Interviewer: How does a small protein grip a surface where greasy side chains lie among charged ones? Our target, a toxin from Alphaproteobacteria or possibly one domain of it, poses that problem.

The target sequence: MKTAVLSPLAQSDLDDIWSHSVSEWGVRRTSNYVVAIRDAIAQLADTPLIAKDCGDIKPGHRKYGVGSHVVFFKVTPDGIDIVRILHQRMDAGRHLV

The starting minibinder, 86 residues long: MSEEERKRKVFEELRKRYKEKLGEDIEENQVDLKGYENDEYEDGELIPARIYIKAESGNRYSFWVFVRFEGDKAIIDLIADKLEPQ

In silico complex, binder last:
């Protein structure tokens, strides 16, 4: 069975997403958004190759967009390890020239 | 079911899963569960919750889980296989 494991930093990223989104949207819409992130993570655990390779940023890593965020992860023998969940503007800022 | 009853049901399922996985028991006063405030939830709907545990060993754990209810039974999804102290 394929599993997804959130790193401590990825869990902290979710905390930040929750806090900022709750203040803007309220609890219900924020819950739905975080569930969408969870659903994307479950899909990635089953089918990680749908994500883009981002080895040029960090070897062995892939990225996948969900809403306004990007999930960065590594494939493992038992599934995936979620490394970070960052806002897309942060990721775009690293790539903008 | 009331918000308090939901939290208690989630705690009991968490306690069971933690004993199975880590070999440790936990008491309700060691756990802070956030994510149920002032919401109406439908049967089967996934609810994100933030869990903080202060284990008797002195280790602290914090993580996200996703909970759904089938009637009055809580089902916890996406519990990490390994827990790292903070």
């Amino acid at each position: 069975m394929k599993t997804a494991v959130l790193s401590p930093l990825a869990q902290s990223d979710l905390d930040d997403i929750w806090s900022h989104s709750v203040s803007e949207w309220g609890v219900r819409r924020t819950s739905n958004y975080v569930v969408a992130i969870r659903d994307a993570i479950a899909q990635l655990a089953d089918t990680p190759l749908i994500a883009k390779d981002c080895g040029d940023i960090k070897p062995g890593h892939r990225k996948y967009g969900v809403g306004s965020h990007v999930v960065f992860f590594k494939v493992t023998p038992d599934g995936i390890d979620i490394v970070r969940i960052l806002h897309q503007r942060m990721d775009a800022g690293r790539h903008l020239v | 079911m009331s918000e308090e009853e939901r939290k208690r049901k989630v705690f009991e399922e968490l306690r069971k899963r933690y004993k199975e996985k880590l070999g440790e028991d936990i008491e309700e006063n060691q756990v802070d569960l956030k994510g149920y405030e002032n919401d109406e939830y439908e049967d089967g709907e996934l609810i994100p919750a933030r869990i903080y545990i202060k284990a008797e060993s002195g280790n602290r754990y914090s993580f996200w889980v996703f909970v759904r209810f089938e009637g009055d039974k809580a089902i916890i999804d996406l519990i990490a296989d390994k827990l790292e102290p903070q």

Designer: Every structure and outcome here is computed, with no measured affinity behind it. The starting binder, our first parent, lays its strands against the target's helices. Its Pro48 rests on target Ser31, Val34 and Val35, with binder Leu46 and Phe66 covering Val35 and Arg38. Its Trp64 sits against target Gln11, Leu14 and Trp18. Salt bridges join binder Glu45, Arg50 and Asp77 to target Arg28, Asp15 and Arg38, respectively.

Interviewer: Do P48K, R50H and W64H together hurt or help binding?

Designer: They hurt badly, by prediction. No reliable pose emerges, so I can only reason from the parent. Lysine brings charge to a largely nonpolar patch, while the histidines probably weaken the salt bridge to target Asp15 and cover less of Leu14 and Trp18.

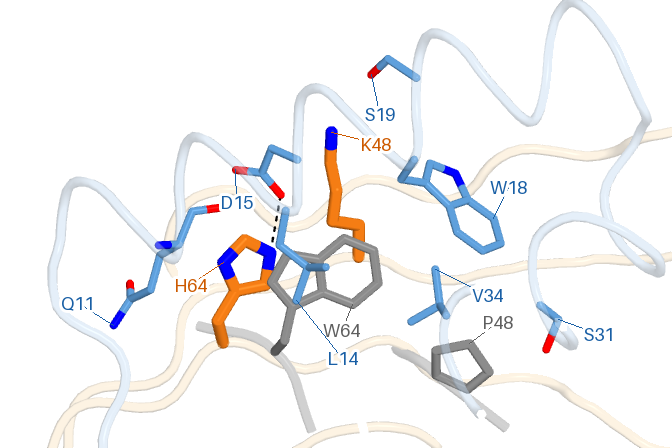
W64H and P48K near target Leu14, Trp18 and Val34, with old side chains gray, new ones orange and target residues blue. The close-ups each come from a single predicted structure, whose polar contacts are dashed; the text goes by what most predictions agree on, which may be fewer bonds.

Interviewer: Would I regret ordering D39E, F66D and L78G?

Designer: Probably; predicted binding is far worse, and the complex is too uncertain to read. Binder position 39 has no steady contact in the parent, but Phe66 and Leu78 both lean on target Arg38. Aspartate and glycine would remove much of that hydrocarbon surface.

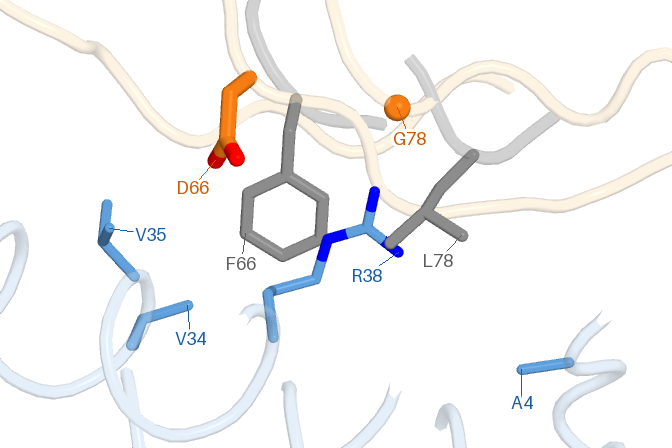
F66D and L78G beside target Val34, Val35 and Arg38.

Interviewer: Can I order P48H, F63P and F66Y without worrying about losing binding?

Designer: No, binding likely drops sharply, again without a trustworthy pose. The parent's Phe63 makes a backbone hydrogen bond to target Gln11, and proline, lacking an amide hydrogen, could disrupt that strand. The other mutations put polar groups near the target's valines.

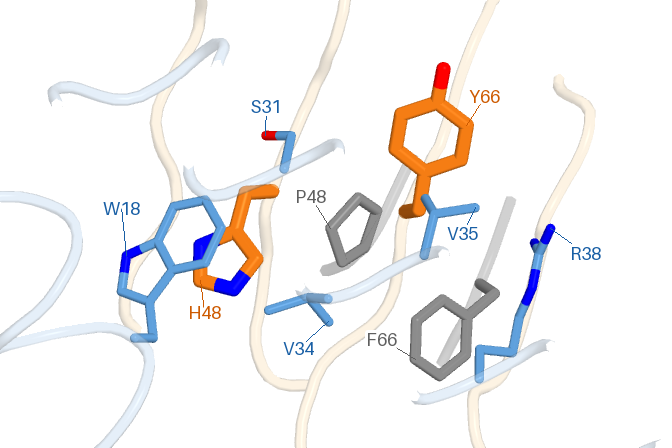
F66Y and P48H near target Ser31, Val34 and Val35.

Interviewer: Are L46N, S62N and F66Q a help or a hindrance?

Designer: A severe hindrance in the prediction, which settles on no dependable arrangement. Binder Ser62 only grazes target Gln11 in the parent. Replacing both Leu46 and Phe66 with amides may leave target Val35 poorly covered, though I can't separate their effects.

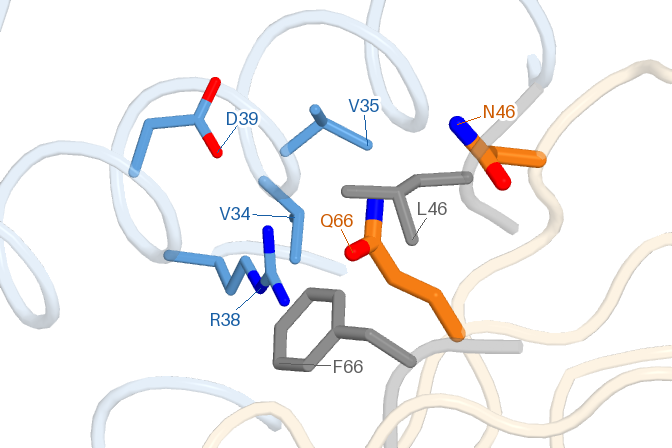
F66Q and L46N beside target Val35 and Arg38.

Interviewer: Is the mutant with R15Q, E40D and I79F one I'd regret?

Designer: No, it improves predicted binding and becomes the parent. In a binder loop, Ile79 has no steady contact, whereas Phe79 reaches target Ala4, Leu6, Arg38 and Ile41. Binder position 15 stays clear of the target, and 40 still brushes its Arg28. Binder Lys34 also gains target Trp18, and binder Tyr41 hydrogen-bonds to Ser31. The ring plausibly contributes, but it isn't tested alone.

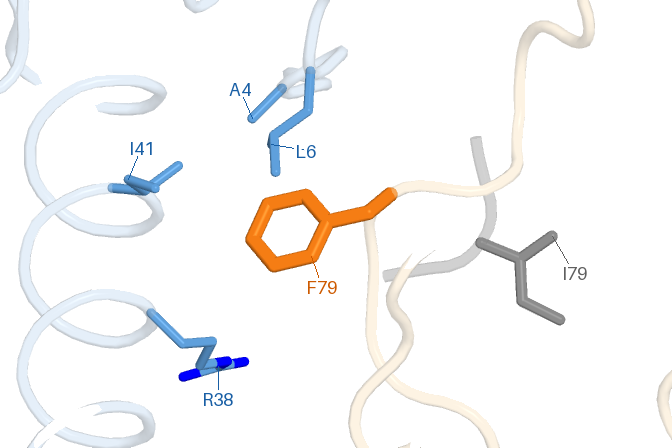
I79F among target Ala4, Leu6, Arg38 and Ile41.

Interviewer: Can I safely order G35I, L78W and F79I?

Designer: Yes, binding should hold about steady, though the parent stays. Binder Ile35 and Trp78 make no lasting contact, and Ile79 keeps only target Leu6 and Arg38. New packing, of binder Tyr36 on target Trp18 and binder Asn38 and Asp40 on Arg28, may compensate.

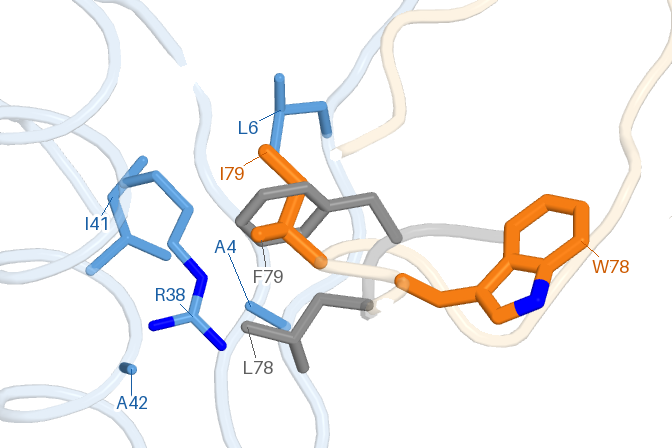
F79I and L78W near target Leu6, Arg38 and Ile41.

Interviewer: Do L46N, F79I and E84K help or hurt?

Designer: They hurt predicted binding greatly. Binder Asn46 keeps target Val35 but loses Arg38, Ile79 holds only Leu6, and Lys84 gives up a faint touch on Pro8. Binder Trp64 also loosens its hold on target Gln11. Since the previous mutant tolerates Ile79, the other mutations or the combination look responsible.

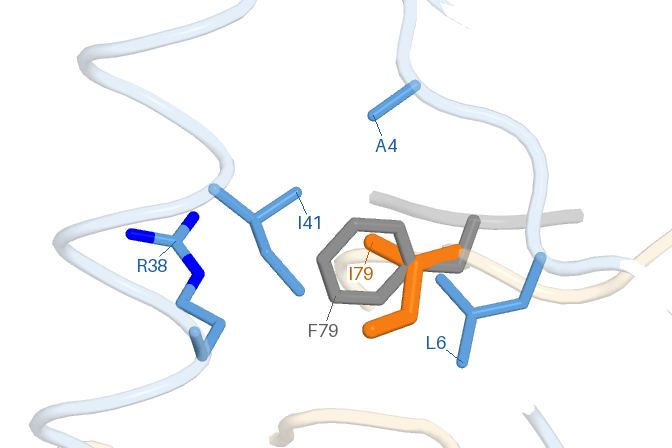
F79I beside target Ala4, Leu6, Arg38 and Ile41.

Interviewer: Would I be sorry to order F63L, F66E and E84I?

Designer: Probably; modelled binding gets worse. Binder Glu66 drops the ring's contacts with target Val34 and Val35 and lies near target Asp39, where like charges may repel. Binder Leu63 skims target Gln11 as before. Ile84 gains target Val5, Leu6 and Pro8, but the mutant still falls short.

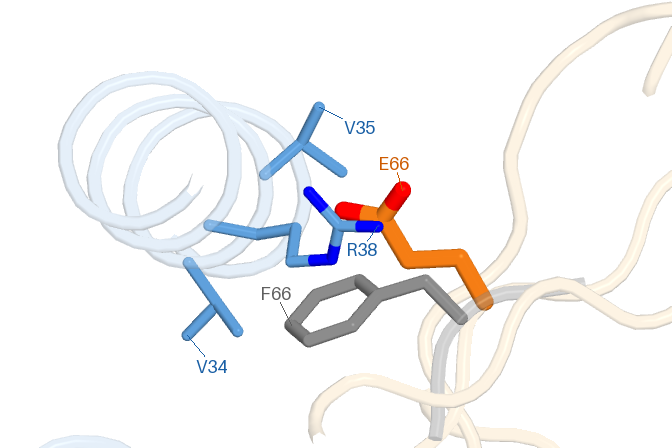
F66E beside target Val34, Val35 and Arg38.

Interviewer: Can I order F66Q, F79L and D81E and keep my binding?

Designer: No, expect a steep fall. Binder Gln66 loses target Val34 but hydrogen-bonds to the Val35 backbone, Leu79 loses Leu6, and Glu81 settles against Thr3. Binder Leu46 also leaves target Arg38. These modest shifts don't explain so large a drop.

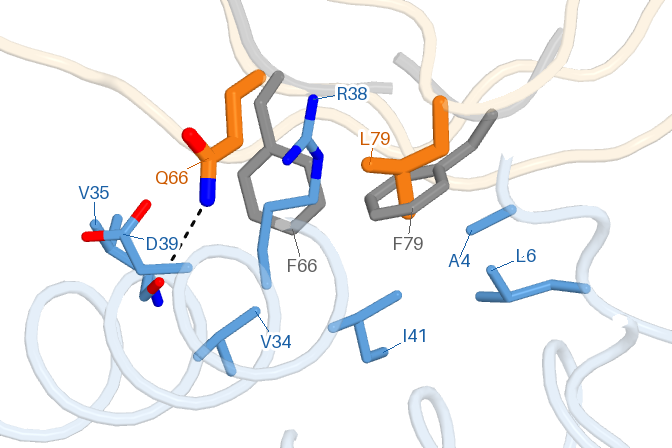
F79L and F66Q near target Leu6, Val35 and Arg38.

Interviewer: Which way do N38M, E45D and R50F move binding?

Designer: Down, in the model. None of the new side chains holds the target. The binder's shorter Asp45 loses the salt bridge to target Arg28, although binder Asp40 picks one up. Phe50 has no charge to offer target Asp15, and that lost pairing is a plausible cost.

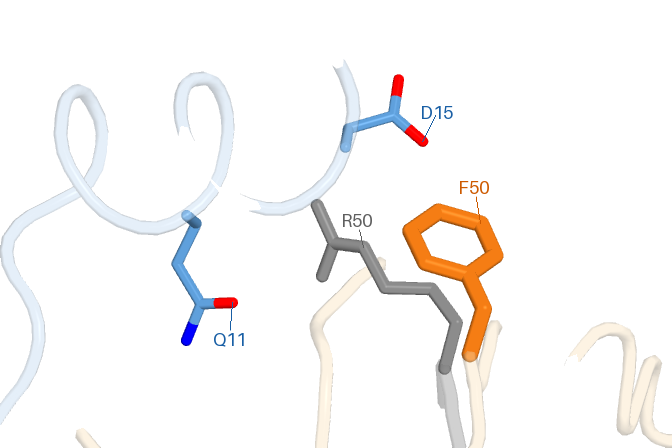
R50F beside target Gln11 and Asp15.

Interviewer: Would I regret F63E, W64Y and F79H?

Designer: Not really; predicted binding is about unchanged, and we keep the parent. Binder Tyr64 lies against target Gln11, Leu14 and Asp15, without tryptophan's hydrogen bonds or its Trp18 contact. Glu63 and His79 hardly meet the target. New hydrogen bonds, from binder Arg50 to target Gln11 and binder Asp40 to Arg28, may offset the losses.

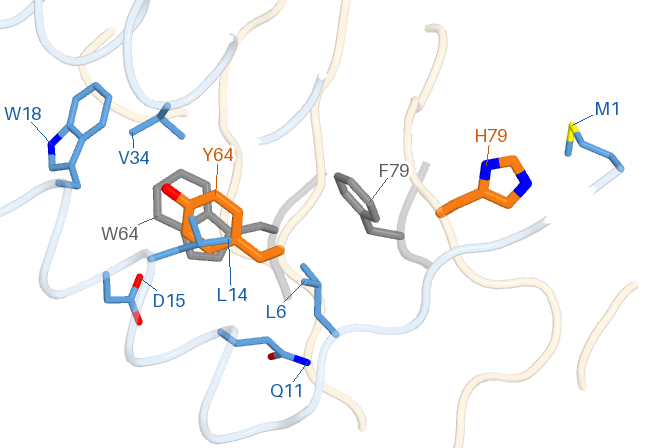
W64Y and F79H near target Leu6, Gln11, Leu14 and Trp18.

Interviewer: Are E45W, P48H and R50K safe to order?

Designer: No, binding likely falls a long way. Binder Lys50 preserves the bridge to target Asp15, but Trp45 abandons Arg28. His48 hydrogen-bonds to target Ser31 and touches Trp18 while leaving Val34 and Val35. Compact proline may simply fit that helix face better.

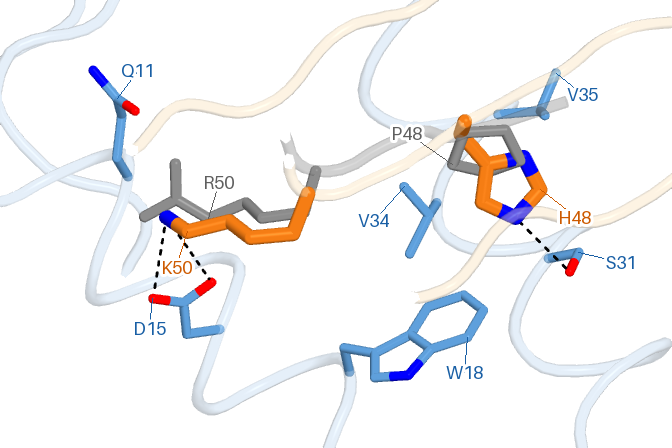
P48H and R50K near target Asp15, Trp18, Ser31 and Val35.

Interviewer: Do K34L, L46D and F79M hurt or help?

Designer: They hurt, by prediction. Binder Leu34 keeps target Trp18, while Met79 retains Leu6 and Arg38 but loses Ala4 and Ile41. Binder Asp46 loses target Arg38 and brings a negative charge near target Asp39. As with Glu66, repulsion is a reasonable suspicion.

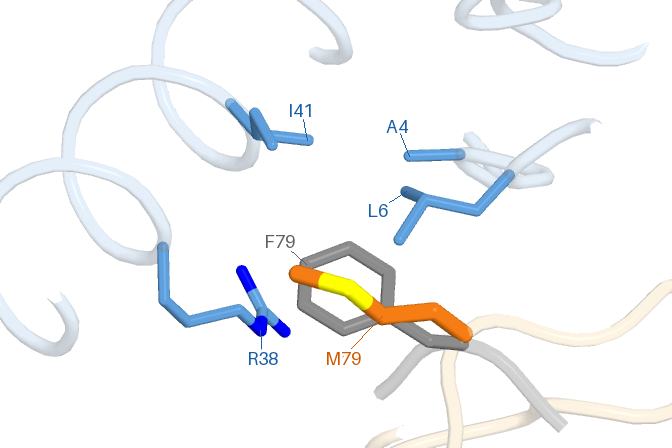
F79M among target Ala4, Leu6, Arg38 and Ile41.

Interviewer: Would ordering F66Q, A80S and E84Y be cause for regret?

Designer: No, predicted binding improves, and this is the new parent. Unlike alanine, binder Ser80 touches target Leu6 and hydrogen-bonds to its backbone. Tyr84 covers target Val5 and Pro8, where glutamate only grazes the proline. Gln66 keeps just target Arg38, but binder Trp64 reaches Val34, Tyr36 meets Arg28, and the Leu78 backbone bonds to Arg38. Gln66 also appears in much weaker mutants, so its value may depend on its company.

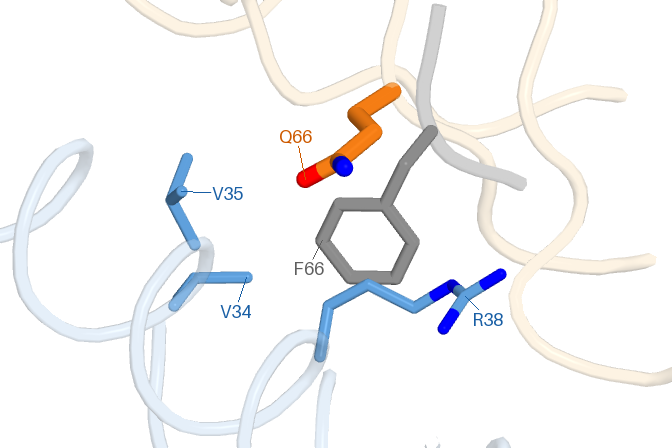
F66Q beside target Val34, Val35 and Arg38.

Interviewer: Can I order E3D, Q66F and D77E without losing ground?

Designer: No, binding likely drops. Binder Asp3 stays away from the target, Glu77 keeps the bridge to target Arg38, and Phe66 regains Val34 and Val35. Yet those recent contacts of binder Trp64, Tyr36 and Leu78 disappear. Restoring local packing may cost contacts elsewhere, although Phe66 can't be blamed alone.

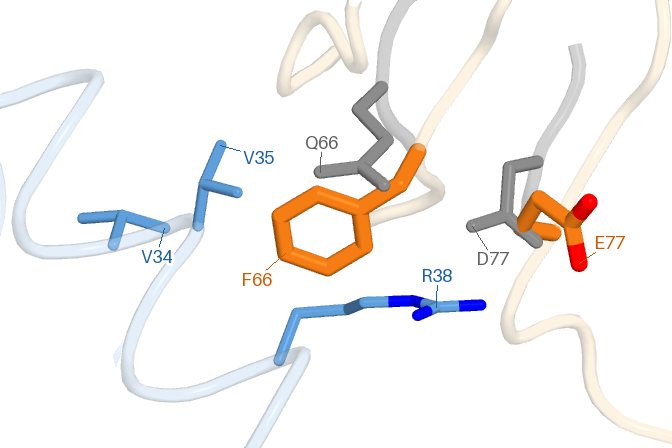
Q66F and D77E near target Val34, Val35 and Arg38.

Interviewer: Do Y36R, S80Y and Y84L strengthen or weaken binding?

Designer: They weaken it greatly in the model. Binder Arg36 trades packing on target Arg28 for a like-charge encounter, while Leu84 keeps Val5 and Pro8. Tyr80 still touches target Leu6 but loses the hydrogen bond. Its bulk may displace the loop, since binder Phe79 leaves its current partners, target Leu14 and Val34, and binder Asp81 loses its backbone pairing with Ala4.

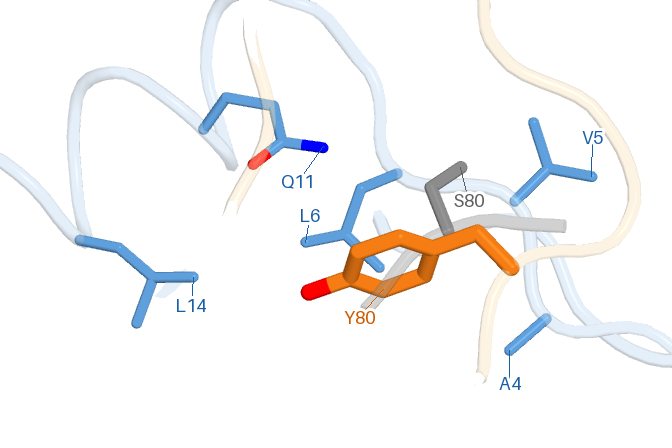
S80Y beside target Ala4, Val5 and Leu6.

Interviewer: Would I regret Y36R, L46I and F79V?

Designer: Not really; expected binding is about the same, so the parent stands. Binder Ile46 keeps target Val35, and Val79 swaps Leu14 and Val34 for Leu6 while retaining Arg38. Binder Arg36 again sits near target Arg28. Its tolerance here points toward position 80, or possibly 84, for the previous loss.

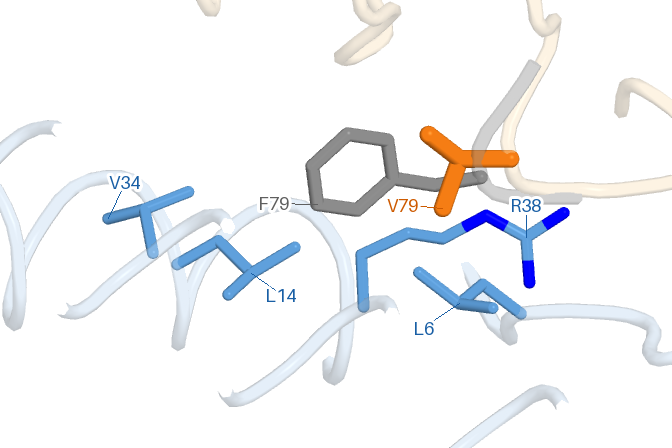
F79V among target Leu6, Leu14, Val34 and Arg38.

Interviewer: Which design comes out best overall?

Designer: The one carrying R15Q, E40D, F66Q, I79F, A80S and E84Y. Its predicted binding is far better than the start's, with a confidently modelled interface.

Its sequence: MSEEERKRKVFEELQKRYKEKLGEDIEENQVDLKGYENDDYEDGELIPARIYIKAESGNRYSFWVQVRFEGDKAIIDLFSDKLYPQ

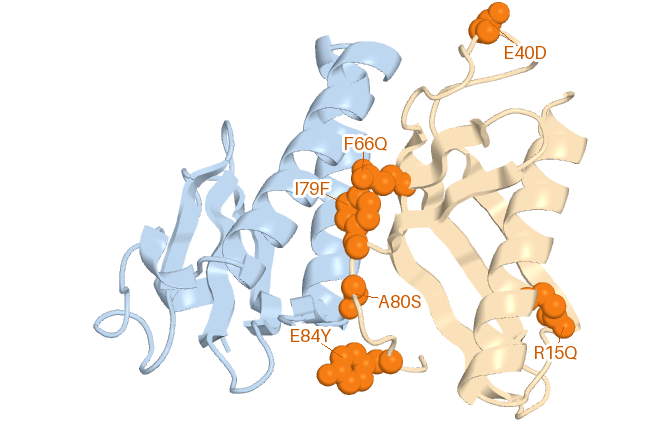
The whole final complex, target pale blue and binder pale orange, with side chains that differ from the start as orange spheres.

Interviewer: What does this target want from a binder?

Designer: The predictions favor a nonpolar center against its helices: binder Pro48 on target Ser31, Val34 and Val35, leucine or isoleucine at 46 on Val35, and an aromatic at 64 over Leu14, with tryptophan also reaching Trp18. Around it they favor complementary charges, with binder Glu45, Arg50 and Asp77 facing target Arg28, Asp15 and Arg38.

They also favor extending along the target's first strand, with small, hydrogen-bonding Ser80 at Leu6, the Asp81 backbone paired with Ala4, and a broad side chain such as Tyr84 over Val5 and Pro8. Binder Phe79 packs widely, though other residues can serve, and glutamine suits 66 in this setting.

Since the mutations come in groups, the warnings are inferences. The predictions argue against acids at binder 46 or 66 near target Asp39, asparagine at 46, larger polar replacements for Pro48, bulk at 80, and giving up the positive charge that faces target Asp15.